Side-chain substitutions in a minibinder against a NIPSNAP domain-containing protein

The site posed a mixed chemical problem: a binder had to cover a helix bearing methionine, tryptophan and alanine, while also accommodating the polar backbone and acidic side chain of a nearby strand. The target was a NIPSNAP domain-containing protein from Gammaproteobacteria, possibly represented by a single domain. All structures and binding outcomes were computational predictions, and none was measured experimentally.

Target sequence: MQKRLTKWFLTALALSFSLGASAEVLEVYNWKAHPGKAQQMYDTMAKAKAIQESVGISVDVFNLQVGSDMTVDYVLRFDSMADWGAKKDAINTNPKWMALWAESSAAGNADLQSSLVGINLDPSIMADDFDNLVVYNVFVWQPSPGQAANLVARMIEAKAIHEDLGARIDIYSEGVGGTGNYHYVISAKSWTELAAVNTRMSESKAWSAFQAANDPNAATLIRSFSGQRAPL

Starting binder, 82 residues: GITPEELDRFLRELIREYKEDLARAGSIEELMPIFFGYMTFVQNFKLDEKRRYGLSDRSLELFSQAIRTVGAEYLKALKAAS

Predicted complex (target, then binder):
């Protein structure tokens, strides 16, 4: 019995390690329209989305609101790092895409504020797991030196608590373009639903107890903002 | 960080080299990687300078002018090649 269980455990561990390699990857391009040019920026984004979707890239556009200077996140989603690489090769050799990029750059209607790669910490999340999500709050945390693993562990525990309260939580580590921060994203199908989740969190003894145990020196909240899906 | 005067000289030289590379390209297939390389470089340079040092209004305008030019010159080269 014991030797058979040990054999199956080692086999299962090897299979689990192989299956856990995939995780949703995103690229976020933050754009700010010049005064009076927002519609032209959105028109370009709609065309860009159509071209990028033609090579299988999932694209979402979000109007950033509280905590932002009226900027827009143009978000590409991929099922894995391997999917990211393959689709980047496809889009970056696409003549229609290069022509649109040149045209929009020449027009000069918007300014790129920042860009980064994000890697979802939940390997079960795929690019199409976001289609019904409309609104979100984002909290960007910078770990203190040596505290990244502790911050991640705390965020995973917080996620479990918030999901028991009906929240949808995604946690991203910053890849290329970032500076090693972690993004805690609370999403919902509406502002009303997000408010209900926030109310349940504020009333939760589990959440209060979890927060009371936090080390205030482990990480710094460096930014927070809200967003809503644009109708593109 | 780079001063606006140094940036202006650097971007003018970059644009001059870009135009020469576009002029030497013999086909649309050769034009596309030239555009991709120069545009990616300028955008990343701008974002790196902004993150590390911030950008004055003048430096932001110089980067914006360069980005518009990189786009416009590619479109001009595409039209000439068609």
């Amino acid at each position: 019995m014991q030797k058979r269980l040990t054999k199956w455990f080692l086999t299962a561990l090897a299979l689990s390690f192989s299956l856990g390699a995939s995780a949703e990857v995103l690229e976020v391009y933050n754009w700010k329209a010049h005064p009076g040019k927002a519609q032209q920026m959105y028109d370009t984004m709609a065309k860009a989305k159509a071209i990028q979707e033609s090579v299988g890239i999932s694209v979402d556009v979000f109007n950033l609101q509280v905590g932002s200077d009226m900027t827009v996140d143009y978000v590409l989603r991929f099922d894995s790092m391997a999917d990211w690489g393959a689709k980047k090769d496809a889009i970056n050799t696409n003549p229609k895409w290069m022509a649109l990029w040149a045209e929009s750059s020449a027009a000069g209607n918007a300014d790129l504020q920042s860009s980064l790669v994000g890697i979802n910490l939940d390997p079960s999340i795929m690019a199409d797991d976001f289609d019904n999500l409309v609104v979100y709050n984002v909290f960007v945390w910078q770990p203190s030196p040596g505290q990244a693993a502790n911050l991640v562990a705390r965020m995973i525990e917080a996620k479990a608590i918030h999901e028991d309260l009906g929240a949808r939580i995604d946690i991203y580590s910053e890849g290329v373009g970032g500076t090693g921060n972690y993004h805690y994203v609370i999403s919902a199908k509406s502002w009303t639903e997000l408010a209900a989740v926030n109310t349940r969190m504020s009333e939760s003894k589990a959440w209060s107890a979890f927060q009371a145990a936090n080390d205030p020196n482990a990480a710094t909240l460096i930014r927070s903002f809200s967003g809503q899906r644009a109708p593109l | 960080g780079i001063t606006p005067e140094e940036l202006d000289r650097f971007l003018r030289e970059l644009i001059r080299e870009y135009k020469e590379d576009l002029a030497r390209a013999g086909s649309i297939e050769e034009l596309m990687p030239i555009f991709f390389g120069y545009m990616t470089f300028v955008q990343n340079f701008k974002l790196d300078e902004k993150r590390r040092y911030g950008l004055s209004d003048r430096s932001l305008e110089l980067f914006s002018q360069a980005i518009r030019t990189v786009g416009a010159e590619y479109l001009k080269a595409l039209k000439a090649a068609s």

The binder met the site through its second and third helices. Each variant was made from, and compared with, the best design so far, called the parent. All substitutions were in the binder.

1. I67→T altered a third-helix isoleucine that grazed target S105. The variant ranked lower and was dropped. Threonine made the same marginal contact, so the contacts did not explain the difference.

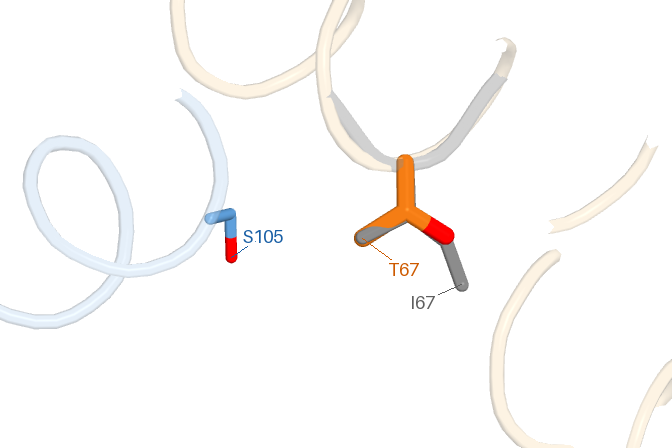
I67→T near target S105, with the parent overlaid on the variant's pose, the old side chain gray, the new one orange and the target residue blue. These views use one predicted model apiece and draw its polar contacts as dashes; the text counts only contacts that most of the models share.

2. S64→R replaced a third-helix serine that only just reached target D111. It was predicted to strengthen binding and was carried forward. The arginine packed against target H34 and D111 and formed a salt bridge with the latter, suggesting that its length and positive charge suited this acidic spot.

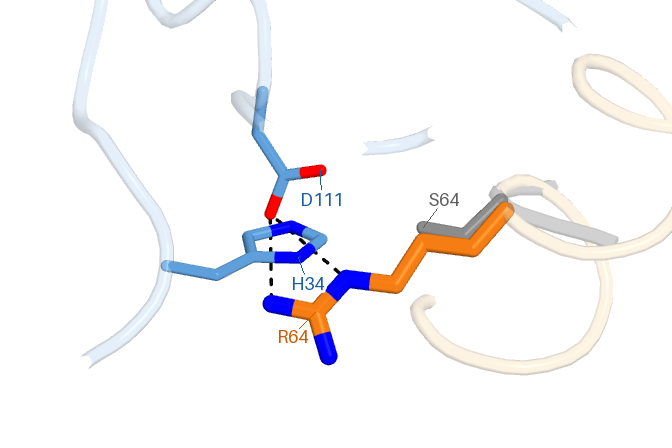
S64→R with target H34 and D111.

3. F35→M/M39→R/G71→L changed both contacting helices. In the second, F35 had rested on target M98, W101 and A102, and M39 on W101; in the third, G71 had skimmed target A102, S105 and A106. The variant ranked far lower and could not be placed reliably on the target. Lost aromatic packing, a buried charge or crowding could each have contributed.

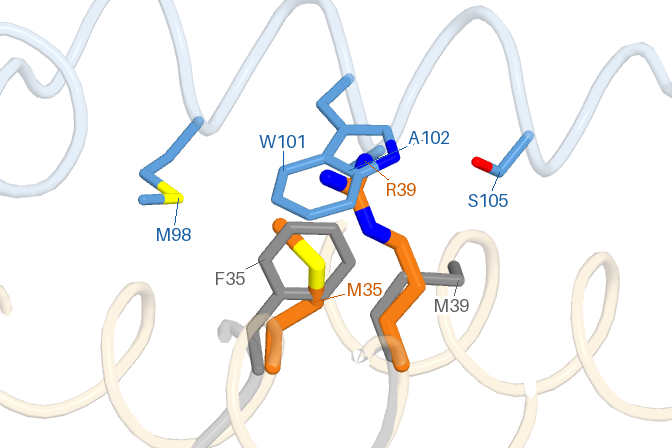
F35→M and M39→R, overlaid on the parent's pose, with target M98, W101, A102 and S105.

4. L47→N exchanged a second-helix leucine that lay against target strand residues L112, Q113 and S114. Binding was predicted to weaken greatly. Asparagine only brushed those residues and S115, and binder R68 lost its packing against target A106. The polar amide was probably a poor replacement for leucine's nonpolar surface.

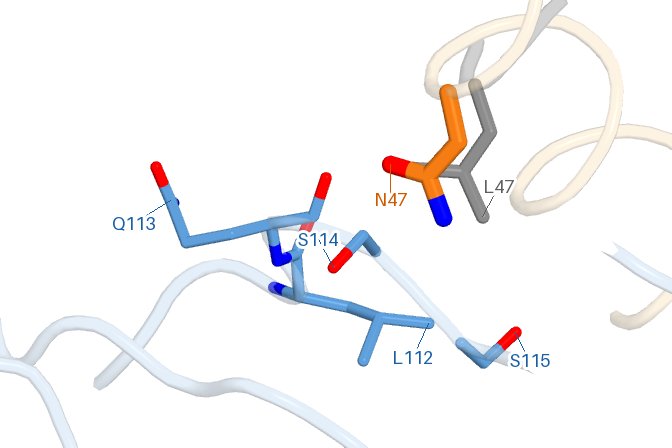
L47→N with target L112, Q113, S114 and S115.

5. P33→A/E49→I/K79→E changed two second-helix residues and one in the third, none in steady contact with the target. This variant ranked higher and became the parent. The new residues also lacked steady contacts, but binder I67 now packed against target S105. Removing a proline may have regularized the helix, although no substitution could be credited individually.

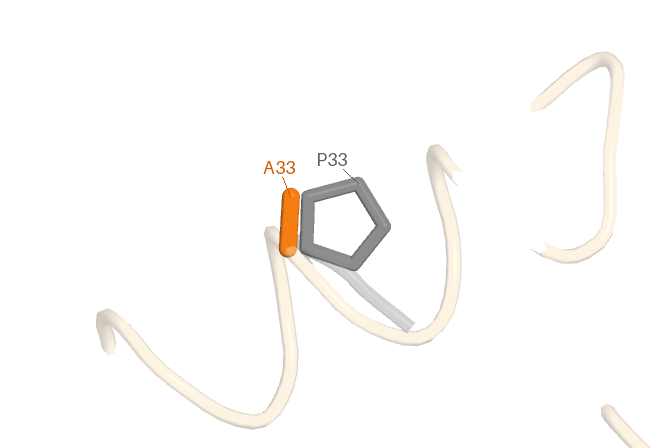
P33→A, with no target residue close enough to be drawn.

6. L75→Y replaced a third-helix leucine that sat against target A102 and E103. The variant was predicted to bind much more weakly. Yet tyrosine kept both contacts, added packing against target A99, and hydrogen-bonded to the A99 backbone and E103; binder R64 also gained packing against target D111. The contacts offered no clear explanation, though the larger ring may have been costly to accommodate.

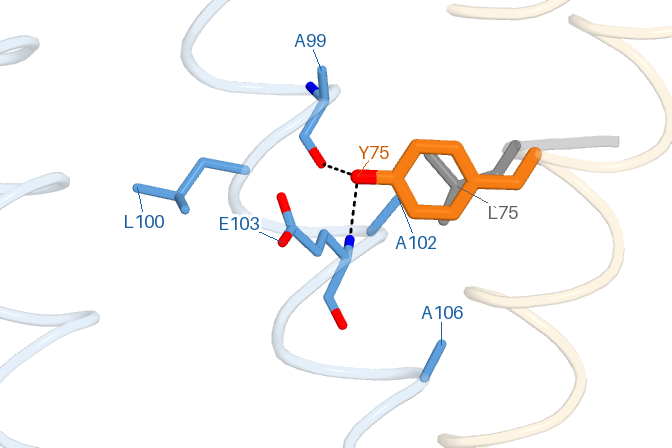
L75→Y with target A99, L100, A102, E103 and A106.

7. L47→K put lysine in place of the leucine covering target L112, Q113 and S114. It was predicted to impair binding severely, and no dependable bound arrangement emerged. Taken with the asparagine result, this suggested that the position tolerated polar or charged groups poorly.

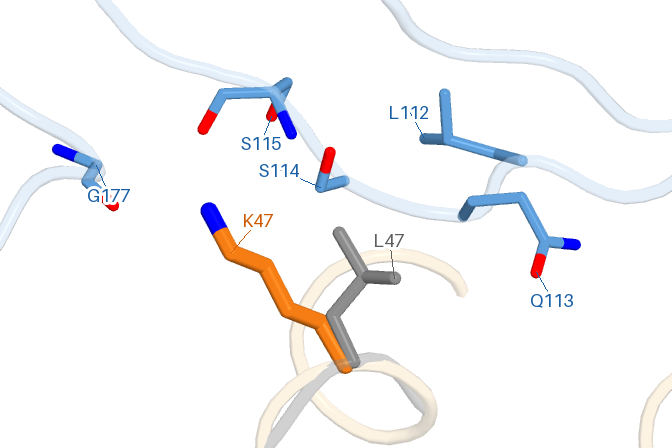
L47→K, overlaid on the parent's pose, with target L112, Q113, S114, S115 and G177.

8. L47→M/I67→T/R68→Y altered the same strand-facing leucine and two third-helix residues: I67, which touched target S105, and R68, which lay across target A106 and G108. The combination ranked far lower, and its placement was uncertain. I67→T alone had been unfavorable in an earlier parent, but the loss here could not be apportioned.

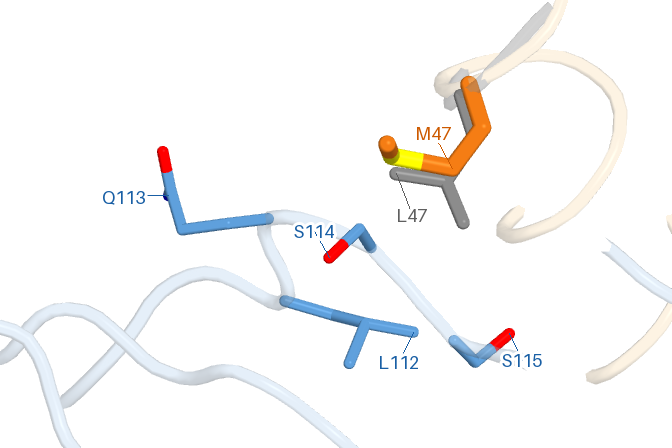
L47→M, overlaid on the parent's pose, with target L112, Q113, S114 and S115.

9. R68→M removed the charge from the residue lying across target A106 and G108. The substitution was predicted to be harmful. Methionine retained both contacts, but binder R64 traded its salt bridge with target D111 for a hydrogen bond to the G108 backbone, and binder I67 stopped packing against target S105. R68 may therefore have helped keep its neighbors aligned with the target.

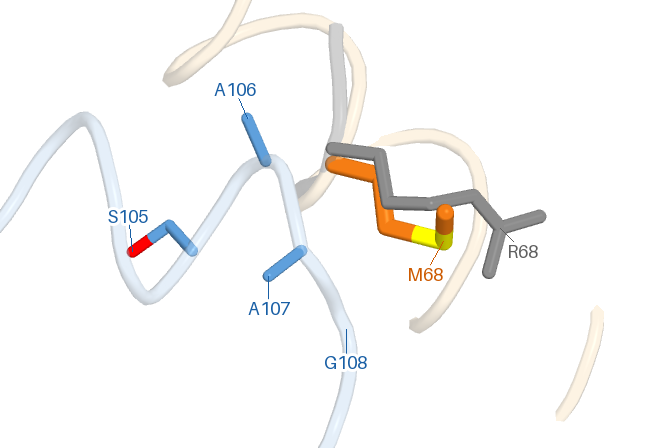
R68→M with target S105, A106, A107 and G108.

10. F35→I/F36→I/R64→L replaced two second-helix phenylalanines and an arginine. Both rings had covered target M98 and W101, with F35 also reaching A102 and F36 reaching N92. R64 had packed against and hydrogen-bonded to target H34 while pairing with D111. Predicted binding was much weaker, and the complex could not be modeled with confidence. Removing the rings, the charge or both may have been responsible.

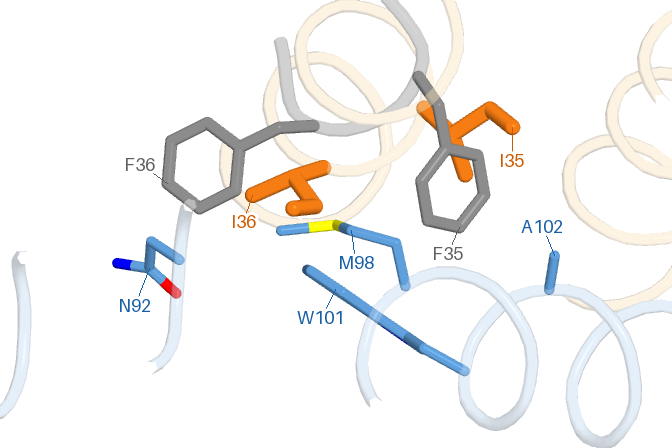
F35→I and F36→I, overlaid on the parent's pose, with target N92, M98, W101 and A102.

11. K46→L/K50→L/A72→R changed two second-helix lysines and a third-helix alanine. K46 had hydrogen-bonded to the target L112 backbone, K50 to the backbone and side chain of target Q113, and A72 had grazed target A106. The variant ranked far lower. Neither leucine held a steady contact, and R72 still only grazed A106. Binder Q43 lost its packing against target L112, as did binder L47 against Q113 and S114. This loosening along the strand may have outweighed new packing of binder R64 against target D111 and a hydrogen bond from binder R68 to the A106 backbone, but no single substitution could be blamed.

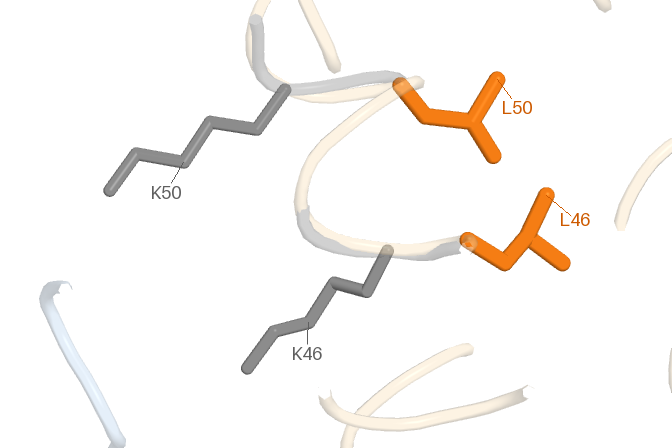
K46→L and K50→L, with the parent overlaid on the variant's pose and no target residue close enough to be drawn.

12. L75→I swapped the leucine against target A102 and E103 for its isomer. The substitution was predicted to be harmless but offered no clear gain, so the parent was kept. Isoleucine made the same contacts, presumably because it matched leucine in size and nonpolar character, as tyrosine had not.

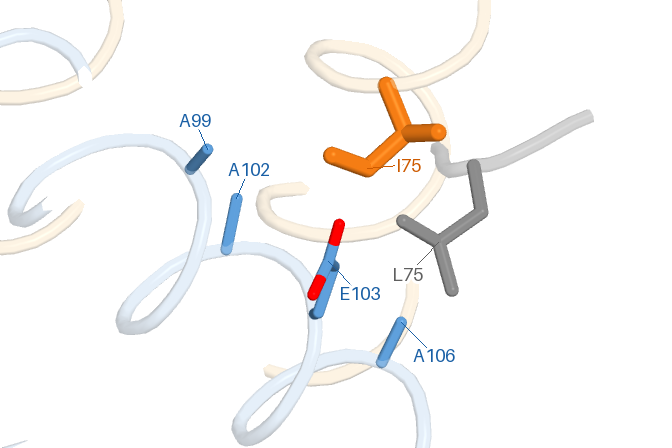
L75→I with target A99, A102, E103 and A106.

13. M39→Q introduced an amide where methionine had leaned on target W101. It was predicted to weaken binding sharply. Glutamine still touched W101 and added a hydrogen bond to target S105, which probably did not repay the cost of stripping water from an amide beside the tryptophan ring.

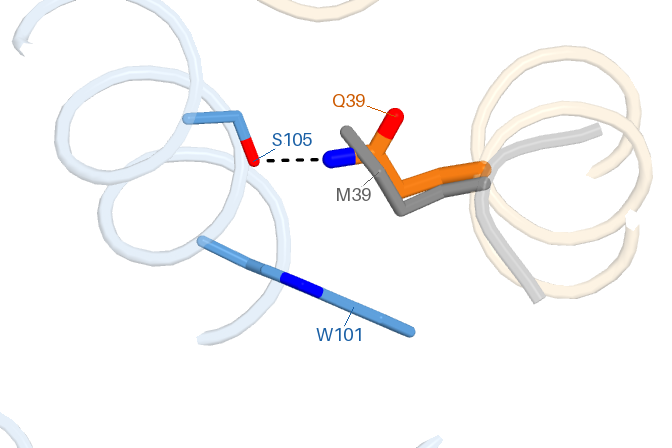
M39→Q with target W101 and S105.

14. K46→H replaced the lysine hydrogen-bonded to the target L112 backbone. The variant ranked about level with the parent and was not adopted. Histidine made only light contact with L112, and binder K50 lost its hydrogen bonds to target Q113. These lysine bonds thus appeared to contribute little, perhaps because water competed for them.

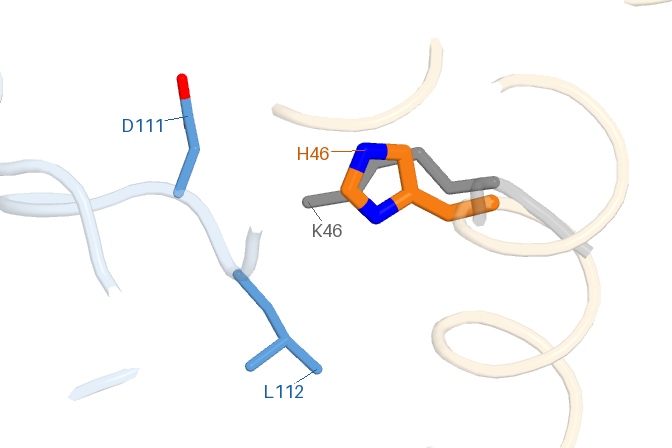
K46→H with target D111 and L112.

15. F35→Y added a hydroxyl to the ring resting on target M98, W101 and A102. The variant was predicted to bind far more weakly. Tyrosine preserved that packing and hydrogen-bonded to the backbone of W101 and A102, so the contacts alone did not account for the loss. Burying a hydroxyl in this nonpolar patch may have cost more than the bonds returned.

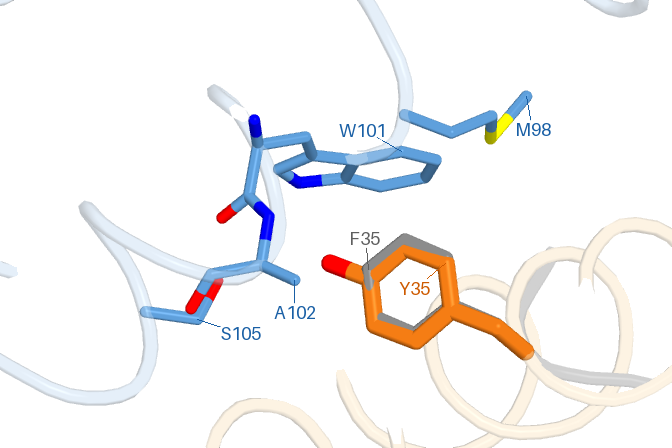
F35→Y with target M98, W101, A102 and S105.

The best design overall was variant 5, which carried P33→A/E49→I/S64→R/K79→E. It ranked far higher than the starting binder, and its interface was predicted with confidence.

Final sequence: GITPEELDRFLRELIREYKEDLARAGSIEELMAIFFGYMTFVQNFKLDIKRRYGLSDRSLELFRQAIRTVGAEYLKALEAAS

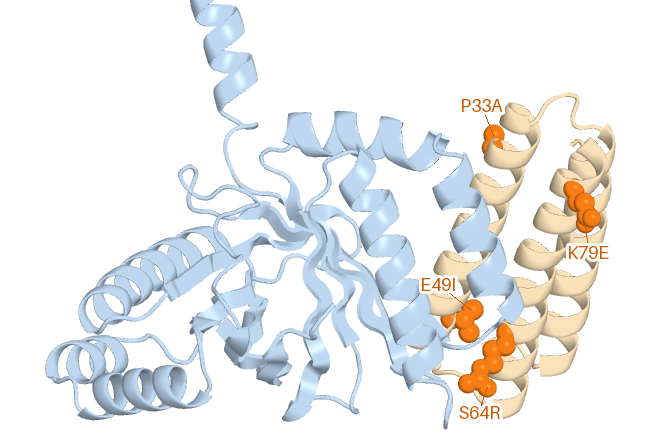
The final complex, with the target pale blue, the binder pale orange and the side chains that differ from the start as orange spheres.

The predictions favored a nonpolar binder face over target M98, W101 and A102, with phenylalanine at binder position 35, methionine at 39, and leucine or isoleucine at 75. Binder M32, F36 and Y74 completed this face but were never varied alone. Against the target strand, the models favored leucine at 47. The hydrogen bonds from binder K46 and K50 appeared dispensable, although changing both residues to leucine alongside A72→R ranked far lower. Arginine was preferred at 64, where it paired with target D111, and at 68, over target A106 and G108. Isoleucine was preferred to threonine at 67, and binder A33, I49 and E79 were supported only as a group.

The predictions argued against polar replacements at binder positions 35, 39 and 47, and against a bulky tyrosine at 75. New hydrogen bonds to the target helix from positions 35, 39 and 75 each accompanied much weaker predicted binding, so the models favored well-fitted nonpolar side chains there and a complementary charge beside target D111.